# Designing a Binder for a Clostridial Polyketide Cyclase

Target, a polyketide cyclase from Clostridia (possibly one domain of it): MTPKQYFRQMHSLLISLDFVEDFQIREVSATEDFGYQRLRLNLVGGNMVEMFEYVVREHGRLSTLNYSFHLQAADGTLIKRWDNAPHYPWLKNFPHHLHDGMRNQVLPSVAMTGRKFLKELKRIHGR
Starting binder, a 72-residue miniprotein: MRRTIRRKFKNFSVTIEFRVDKNGKAGYKLVLRFPGGRIVTVYYLYTSPYSEKLEEEHLKYLLEVLEDADKR

Folding the sequences together gives this model.
């Protein structure tokens, strides 16, 4: 799967998710070997999402190198953000981490992808 | 220049509005209407200057996205 195909499949998936009210592809760039995109989603109920994902294709395998997946309430209050910026070297699974907005904490996280994040959104907001 | 394209798929209809911003960059607004009343709006914001060839490539891509969405 190429980066362009990955992003196209994600756009098609977003259209099918009935809790997504609108979304913007604010940035997108892809070659055969790497690409990135930035998306903004407005969800039914007022929550807002911003997604950034940088993917690379090596030896026929697509993987996510850098990401930030941000979920907030309509008033701007952070609910959760997963990212892998290397700021918390003492946490398990560094550099991956989760900002828990409700508790104002940074927690260990598994590595995330856009697909895993959308599965999490569906679990939280699914109808 | 403004252009509007309408298409009907098995599971939704769509209006595609072509837009050029004040900097000459192309963009697309898609409004999808489902049976039962659900509406979803999608914005594609491109950084390249407008051209007819670029518009053809974008429309092909958008139709591919929409065809894939119609299969889900």
């Amino acid at each position: 799967m190429t980066p362009k195909q990955y992003f196209r499949q994600m756009h098609s998936l977003l259209i099918s998710l009935d809790f997504v009210e609108d979304f913007q592809i604010r940035e997108v760039s892809a070659t055969e070997d790497f690409g990135y995109q930035r998306l903004r989603l407005n969800l039914v109920g007022g929550n807002m999402v911003e997604m950034f994902e940088y993917v690379v294709r090596e030896h026929g395998r697509l993987s996510t190198l850098n990401y930030s997946f941000h979920l907030q309430a309509a008033d701007g209050t952070l609910i959760k953000r997963w990212d892998n910026a290397p700021h918390y070297p003492w946490l398990k699974n560094f550099p991956h981490h989760l900002h828990d907005g409700m508790r104002n904490q940074v927690l260990p996280s598994v590595a995330m992808t856009g697909r895993k994040f959308l599965k999490e959104l569906k679990r939280i907001h699914g109808r | 220049m403004r252009r509007t394209i309408r298409r009907k798929f098995k599971n939704f209809s769509v209006t595609i509005e072509f837009r050029v911003d004040k900097n000459g960059k192309a963009g697309y607004k898609l409004v999808l209407r489902f049976p039962g009343g659900r509406i979803v709006t999608v914005y594609y914001l491109y950084t390249s200057p407008y051209s007819e060839k670029l518009e053809e490539e974008h429309l092909k891509y958008l139709l591919e996205v929409l065809e894939d969405a119609d299969k889900r």

The site is a target helix, Lys4 to Ser16, the loop after it, and the strand from Glu21 to Arg26. The binder lays its fourth strand, Arg38 to Leu45, along the target's strand, and its helix, including Tyr61 to Ala69, against the target's helix.

Every structure and every binding outcome here is computed by a model that judges predicted interfaces; nothing has been measured. Each trial alters the running best, the strongest design so far by prediction.

## 1. Trial 1: E64Q

Problem: Glu64, on the binder's helix, forms a salt bridge with the target's Arg8. The change swaps its charge for a neutral amide. After E64Q, how well does this binder bind?

Solution: Probably about as well as before, so the running best stays. Gln64 only grazes Arg8. The likely inference is that this salt bridge adds little to predicted binding.

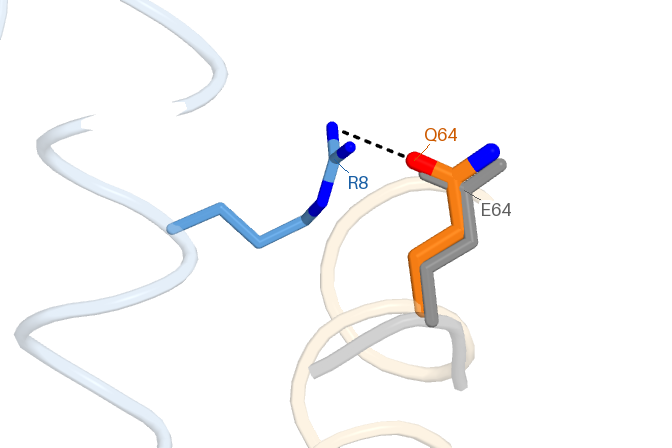
E64Q beside the target's Arg8, with the old side chain gray, the new one orange and the target blue. Here and below, any dashes link polar atoms that lie close in one sampled model; the text follows the consensus of the predictions, so the two can differ.

## 2. Trial 2: L32Y, R38H, V40N and T41F

Problem: Leu32 rests on the target's Ile15. Arg38's side chain hydrogen-bonds to the backbone of Ile15, Leu17 and Val20 and lies against Asp18. Val40 lightly touches the strand and nearby loop, and Thr41 pairs backbone to backbone with Glu21 and Phe23. Should this set of changes be avoided?

Solution: Yes, binding is predicted to drop by a large margin, and the running best stays. The model settles on no reliable placement, so no new contacts can be read. Histidine is shorter than arginine and may not replace its bonds, but the four changes cannot be separated.

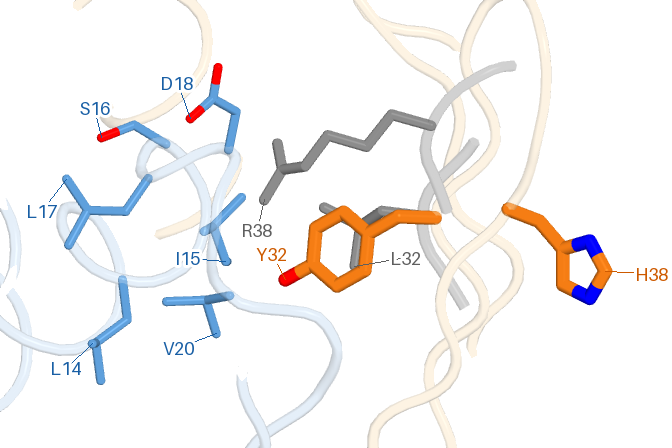
R38H and L32Y, laid onto the earlier design's pose, near Leu14, Ile15, Ser16, Leu17, Asp18 and Val20.

## 3. Trial 3: L32N, L45E, L66F and A69Y

Problem: Leu32 again meets Ile15. Leu45 pairs with Ile25 through its backbone and lies over Arg26. On the helix, Leu66 lightly touches Ile15, while Ala69 fits against Ser12 and Ile15. Does this variant retain less affinity for the target than the running best?

Solution: Yes, it is predicted to retain far less, and it is set aside. Again the placement is too uncertain to show contacts. Tyrosine is much bulkier than alanine and may crowd position 69, though the blame could lie with any of the four.

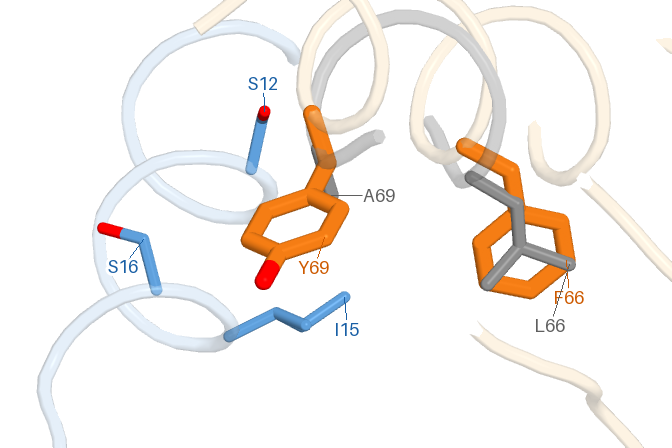
A69Y and L66F near the target's Ser12, Ile15 and Ser16.

## 4. Trial 4: I39R, Y43T, D68E and A69D

Problem: Ile39 brushes Glu21. Tyr43 pairs with Phe23 and Ile25 through its backbone and covers Gln24. Asp68 forms a salt bridge with Arg8, and Ala69 sits against Ser12 and Ile15. How do these changes affect affinity for the target?

Solution: They probably lower it greatly, so the running best stays. Thr43 keeps Tyr43's contacts and Arg39 still brushes Glu21, but Glu68 loses the salt bridge. Asp69 stays against Ile15, and its backbone bonds to Ser12. Elsewhere, Arg38 loses its bond to Val20, Tyr44 its contact with His11, and Val65 its backbone bond to Ser12. A charge beside nonpolar Ile15 may fit poorly, but no single change can be blamed.

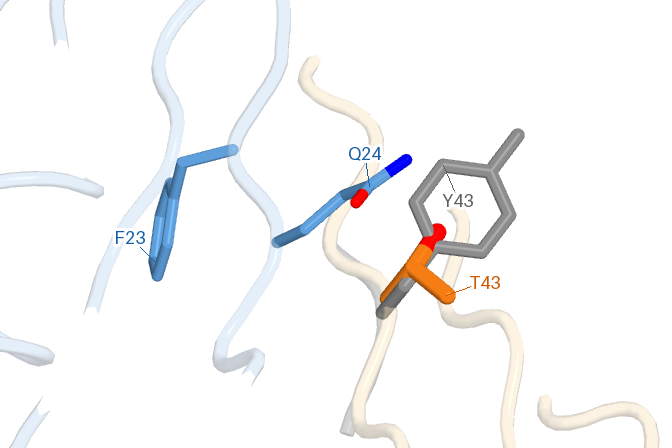
Y43T near the target's Phe23 and Gln24.

## 5. Trial 5: Y44L

Problem: Tyr44, on the fourth strand, hydrogen-bonds to the target's His11 and lies against His11 and Ile25. Leucine is nonpolar and has no ring. If Y44L were adopted, would it be worth keeping for binding purposes?

Solution: Not especially; binding is predicted to barely change, and the running best keeps Tyr44. Leu44 holds on to Ile25 but loses His11. Nonpolar contact with Ile25 may be enough here, with the His11 bond adding little.

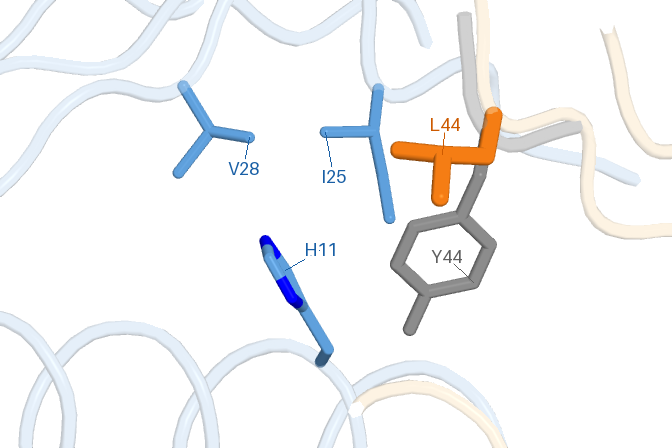
Y44L near the target's His11, Ile25 and Val28.

## 6. Trial 6: V65Y

Problem: Val65, on the helix, sits against Arg8 and His11, and its backbone bonds to Ser12. Tyrosine is far larger. Is the V65Y variant predicted to be the better binder here?

Solution: No, it is predicted much worse, and the running best stays. Tyr65 keeps all those contacts and adds Ile15, yet Arg38 loses its bond to Val20 and Tyr44 its contact with His11. The added bulk probably disturbs its neighbors, costing more than the extra contact returns.

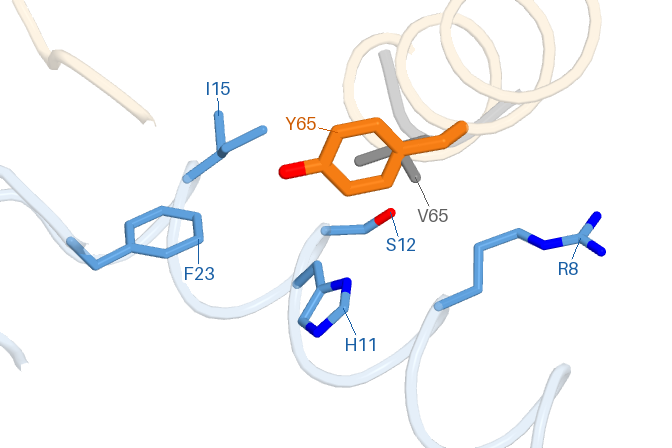
V65Y near the target's Arg8, Ser12, His11, Ile15 and Phe23.

## 7. Trial 7: R38M

Problem: Arg38 bonds through its side chain to the backbone of Ile15, Leu17 and Val20, and rests on Asp18. Methionine is also long, but uncharged and nonpolar. After R38M, how well does this binder bind?

Solution: Probably much less well than before, so Arg38 stays in the running best. Met38 still touches Asp18, but the hydrogen bonds are gone. As the only change, it points to those bonds as the likely loss.

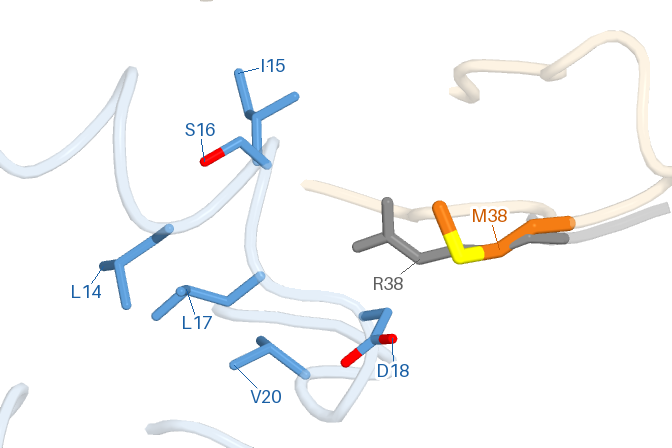
R38M near the target's Leu14, Ile15, Ser16, Leu17, Asp18 and Val20.

## 8. Trial 8: E64K

Problem: Glu64 and its salt bridge with Arg8 return, this time with the charge reversed. Should E64K be avoided?

Solution: Not necessarily; it is predicted to be neutral, and the running best is unchanged. Lys64 rests against Arg8 despite their like charges. A flexible side chain can probably turn its charge away, which may explain the tolerance.

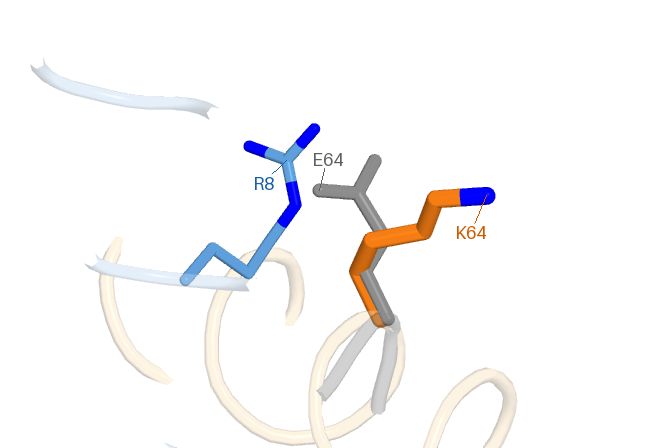
E64K beside the target's Arg8.

## 9. Trial 9: R38E, V40H, Y44F and Y61D

Problem: Arg38 and Tyr44 hold the contacts already described, and Val40 lightly touches Ile15, Val20, Glu21 and Asp22. Tyr61, on the helix, covers Lys4 and Arg8 and hydrogen-bonds to His11. Does this variant retain less affinity for the target than the running best?

Solution: Yes, it is predicted to retain far less, and it is not carried forward. Glu38 bridges to Arg127 but sits near like-charged Asp18. His40 bonds to the backbone of Ile15, Phe44 keeps only Ile25, and Asp61 forms salt bridges with Lys4 and Arg8. Glu64 now also leans on Arg8, while Asp68 loses its bridge there. Repulsion at Asp18 is a likely factor, though the changes came together.

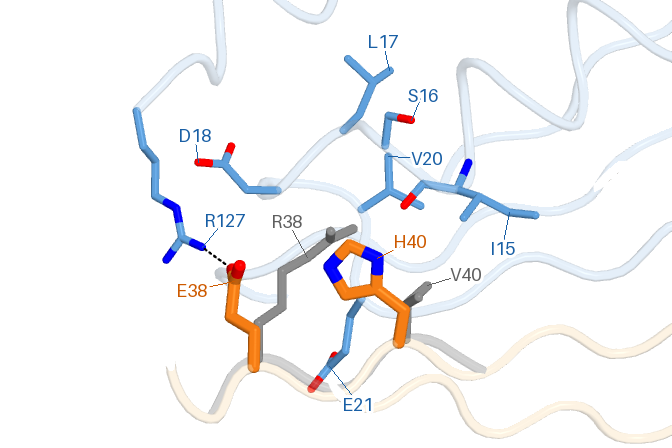
R38E and V40H near the target's Ile15, Ser16, Leu17, Asp18, Val20, Glu21 and Arg127.

## 10. Trial 10: L45E, E55V, D68E and R72L

Problem: Leu45 pairs with Ile25 and covers Arg26, Asp68 bridges to Arg8, and Arg72, at the tail, lies against Leu13 and Ser16. Glu55, on the helix, has no lasting target contact. How do these changes affect affinity for the target?

Solution: They probably leave it unchanged, and the running best stays. Glu45 keeps the backbone pairing, Glu68 merely brushes Ser12, Leu72 meets Ser12 and Ser16, and Val55 remains without contact. The altered side chains may matter little, or their effects may cancel.

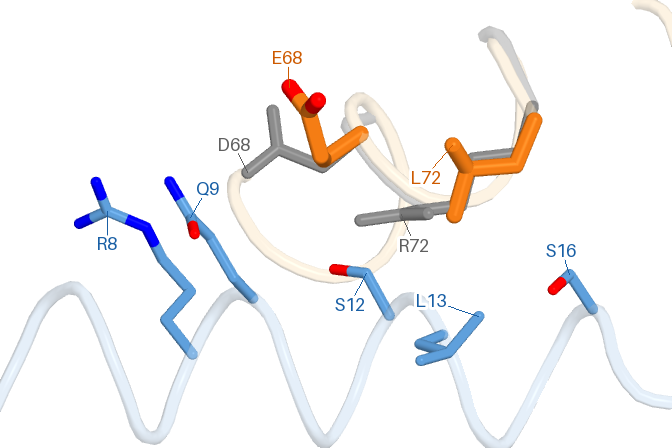
R72L and D68E near the target's Arg8, Gln9, Ser12, Leu13 and Ser16.

## 11. Trial 11: T47Q

Problem: Thr47, in the loop after the fourth strand, has no lasting contact with the target. Glutamine is longer and ends in an amide. If T47Q were adopted, would it be worth keeping for binding purposes?

Solution: Yes, binding is predicted to improve with it, and this design becomes the running best. Gln47's side chain hydrogen-bonds to the backbone of Arg26. The extra length probably lets a polar group reach the target.

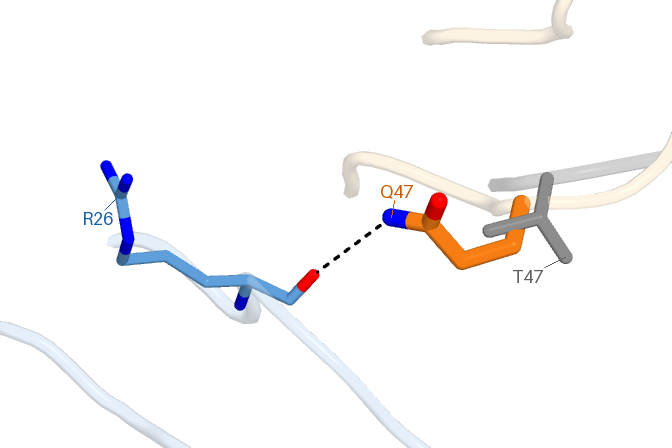
T47Q near the target's Arg26.

## 12. Trial 12: R38K, V40I, T41L and E64L

Problem: With Gln47 in place, Arg38 still bonds to the backbone of Ile15, Leu17 and Val20, Val40 grazes the strand, Thr41 pairs with Glu21 and Phe23, and Glu64 bridges to Arg8. Is this variant predicted to be the better binder here?

Solution: No, it is predicted far worse, and the running best stays. Lys38 bonds only to the backbone of Asp18, Leu41 pairs only with Phe23, Ile40 still makes light contact, and Leu64 rests on Arg8. Lysine's single amine probably cannot replace arginine's broader bonding, but the set does not isolate it.

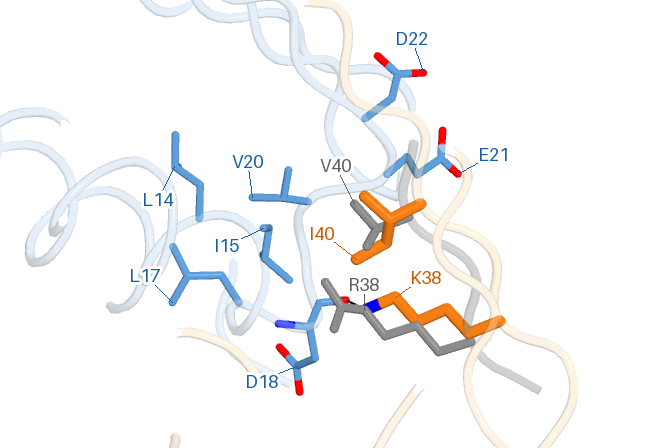
R38K and V40I near the target's Leu14, Ile15, Leu17, Asp18, Val20, Glu21 and Asp22.

## 13. Trial 13: E17N, G27V, Y61W and D68M

Problem: Glu17 and Gly27, on the second and third strands, have no lasting target contact. Tyr61 covers Lys4 and Arg8 and now bonds to Arg8's backbone, while Asp68 bridges to Arg8. After these changes, how well does this binder bind?

Solution: Probably better than before, and all four changes enter the running best. Trp61 covers Lys4, Phe7, Arg8, His11 and Val28, and Met68 lies against Arg8 and Gln9. Glu64 now also leans on Arg8; Val65 gains side-chain contact with Ser12 but loses its backbone bond there. Tryptophan's larger aromatic surface is a likely contributor, but the credit remains shared.

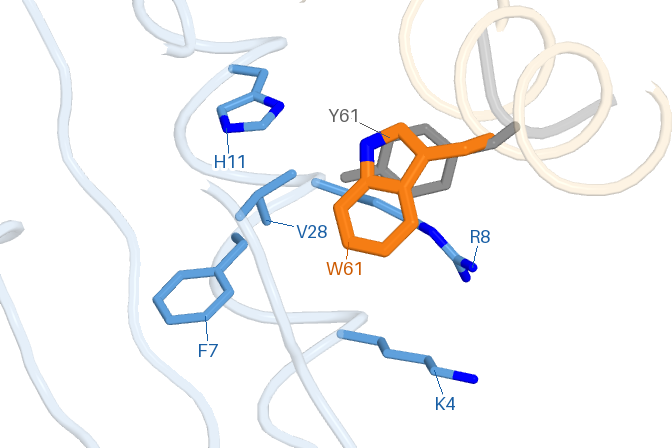
Y61W near the target's Lys4, Phe7, Arg8, His11 and Val28.

## 14. Trial 14: L66K

Problem: Leu66, on the helix, only grazes Ile15. Lysine brings a charge and more length. Should L66K be avoided?

Solution: Yes, binding is predicted to drop sharply, and Leu66 stays. Lys66 makes no lasting contact. Phe34 gains Ile15, Tyr44 a bond to Arg8, and Glu57 a salt bridge with Lys4; Leu45 loses Gln24, Gln47 its bond to Arg26, and Trp61 its contact with Lys4. Leu66's own slight contact does not explain so large a loss; perhaps a charge is simply unwelcome in this setting.

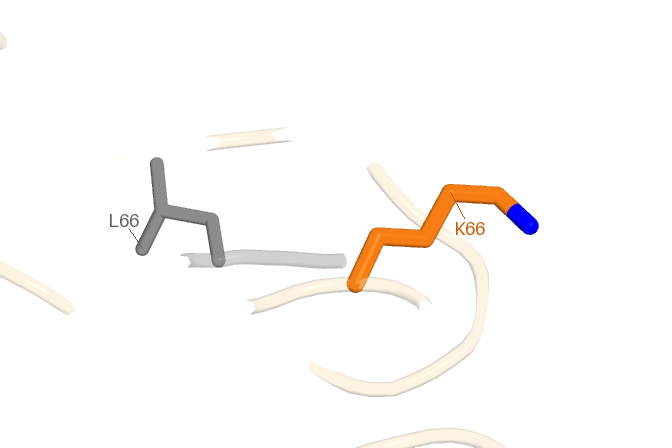
L66K, with the old binder laid onto the new pose and no target residue close enough to be drawn.

## 15. Trial 15: L45Y

Problem: Leu45 lies against Gln24 and Arg26 and pairs with Ile25 through its backbone. Tyrosine adds an aromatic ring. Does the L45Y variant retain less affinity for the target than the running best?

Solution: No, it is predicted to retain about the same, and the running best keeps Leu45. Tyr45 makes the same contacts. The preserved backbone pairing probably matters more than which of these side chains sits here.

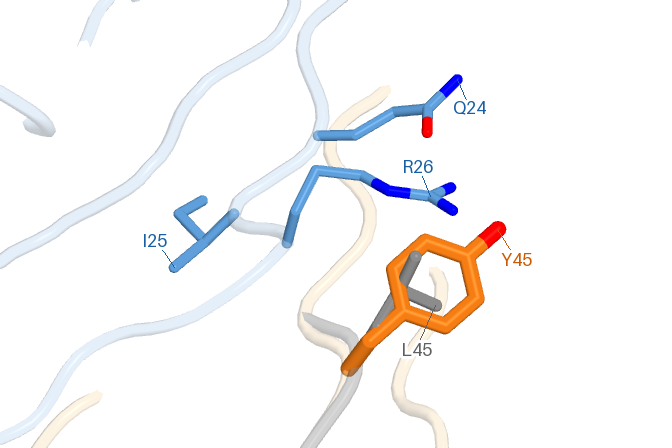
L45Y near the target's Gln24, Ile25 and Arg26.

## 16. Trial 16: F34Y, R38Y, V65Y and M68Y

Problem: Phe34, on the third strand, touches Ile15 lightly. Arg38 holds its backbone bonds, Val65 sits against Arg8, His11 and Ser12, and Met68 lies against Arg8 and Gln9. All four become tyrosine. How do these changes affect affinity for the target?

Solution: They probably lower it greatly, and the running best stands. No dependable placement emerges, so the new contacts are unknown. Tyrosine cannot supply arginine's charge and is bulkier than valine, which are plausible causes, though the set does not separate them.

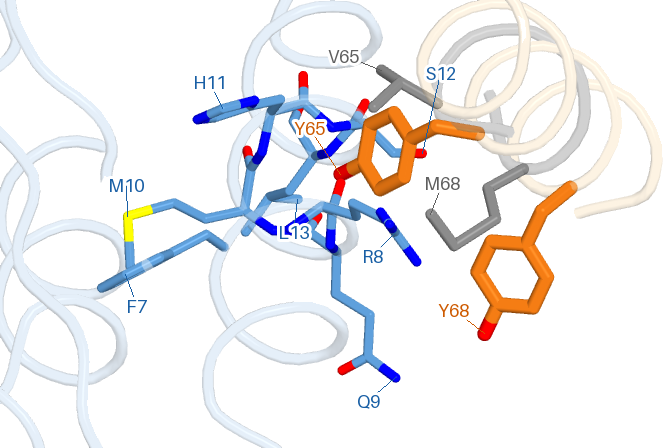
V65Y and M68Y, laid onto the earlier design's pose, near Phe7, Arg8, Gln9, Met10, His11, Ser12 and Leu13.

## The best design and what the target wants

The overall best is the design from trial 13, predicted to bind better than the start. It carries E17N, G27V, T47Q, Y61W and D68M.

Final binder: MRRTIRRKFKNFSVTINFRVDKNGKAVYKLVLRFPGGRIVTVYYLYQSPYSEKLEEEHLKWLLEVLEMADKR

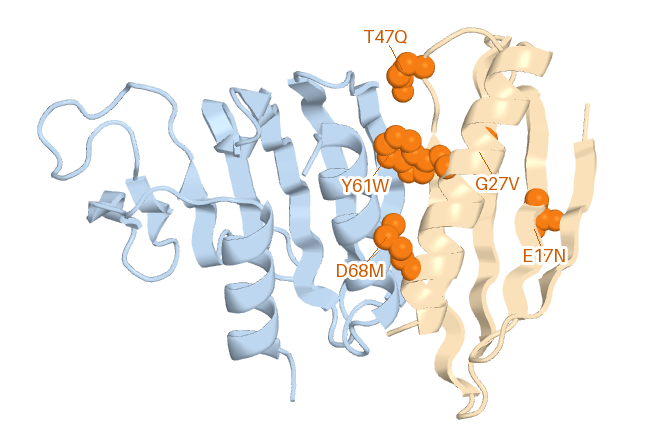
The whole final complex, target pale blue and binder pale orange, with the side chains that differ from the start as orange spheres.

The predictions favor a long side chain rich in hydrogen bonds at 38, facing the target's loop. Arginine does this; methionine alone costs a great deal, and every set replacing Arg38 falls too. Beside it, the fourth strand should keep its backbone pairing with Glu21, Phe23 and Ile25. Side chains at 44 and 45 have more freedom: Y44L and L45Y are each neutral alone. At 47, a glutamine able to reach Arg26's backbone is favored.

On the helix, the predictions favor a broad aromatic at 61, though Trp61 arrived with other changes. They favor compact valine at 65, where tyrosine alone is costly, and leucine at 66, where lysine alone is costly. Small alanine at 69 seems wise, but its replacements were tested only in groups. Position 64 tolerates glutamine or lysine, so its salt bridge looks dispensable. Met68 belongs to the best design, but its own share is unknown.

What to avoid, then, is losing Arg38's bonds, adding bulk at 65, or placing a charge at 66. New contacts alone are a poor guide: V65Y gains one and is still predicted to bind far worse.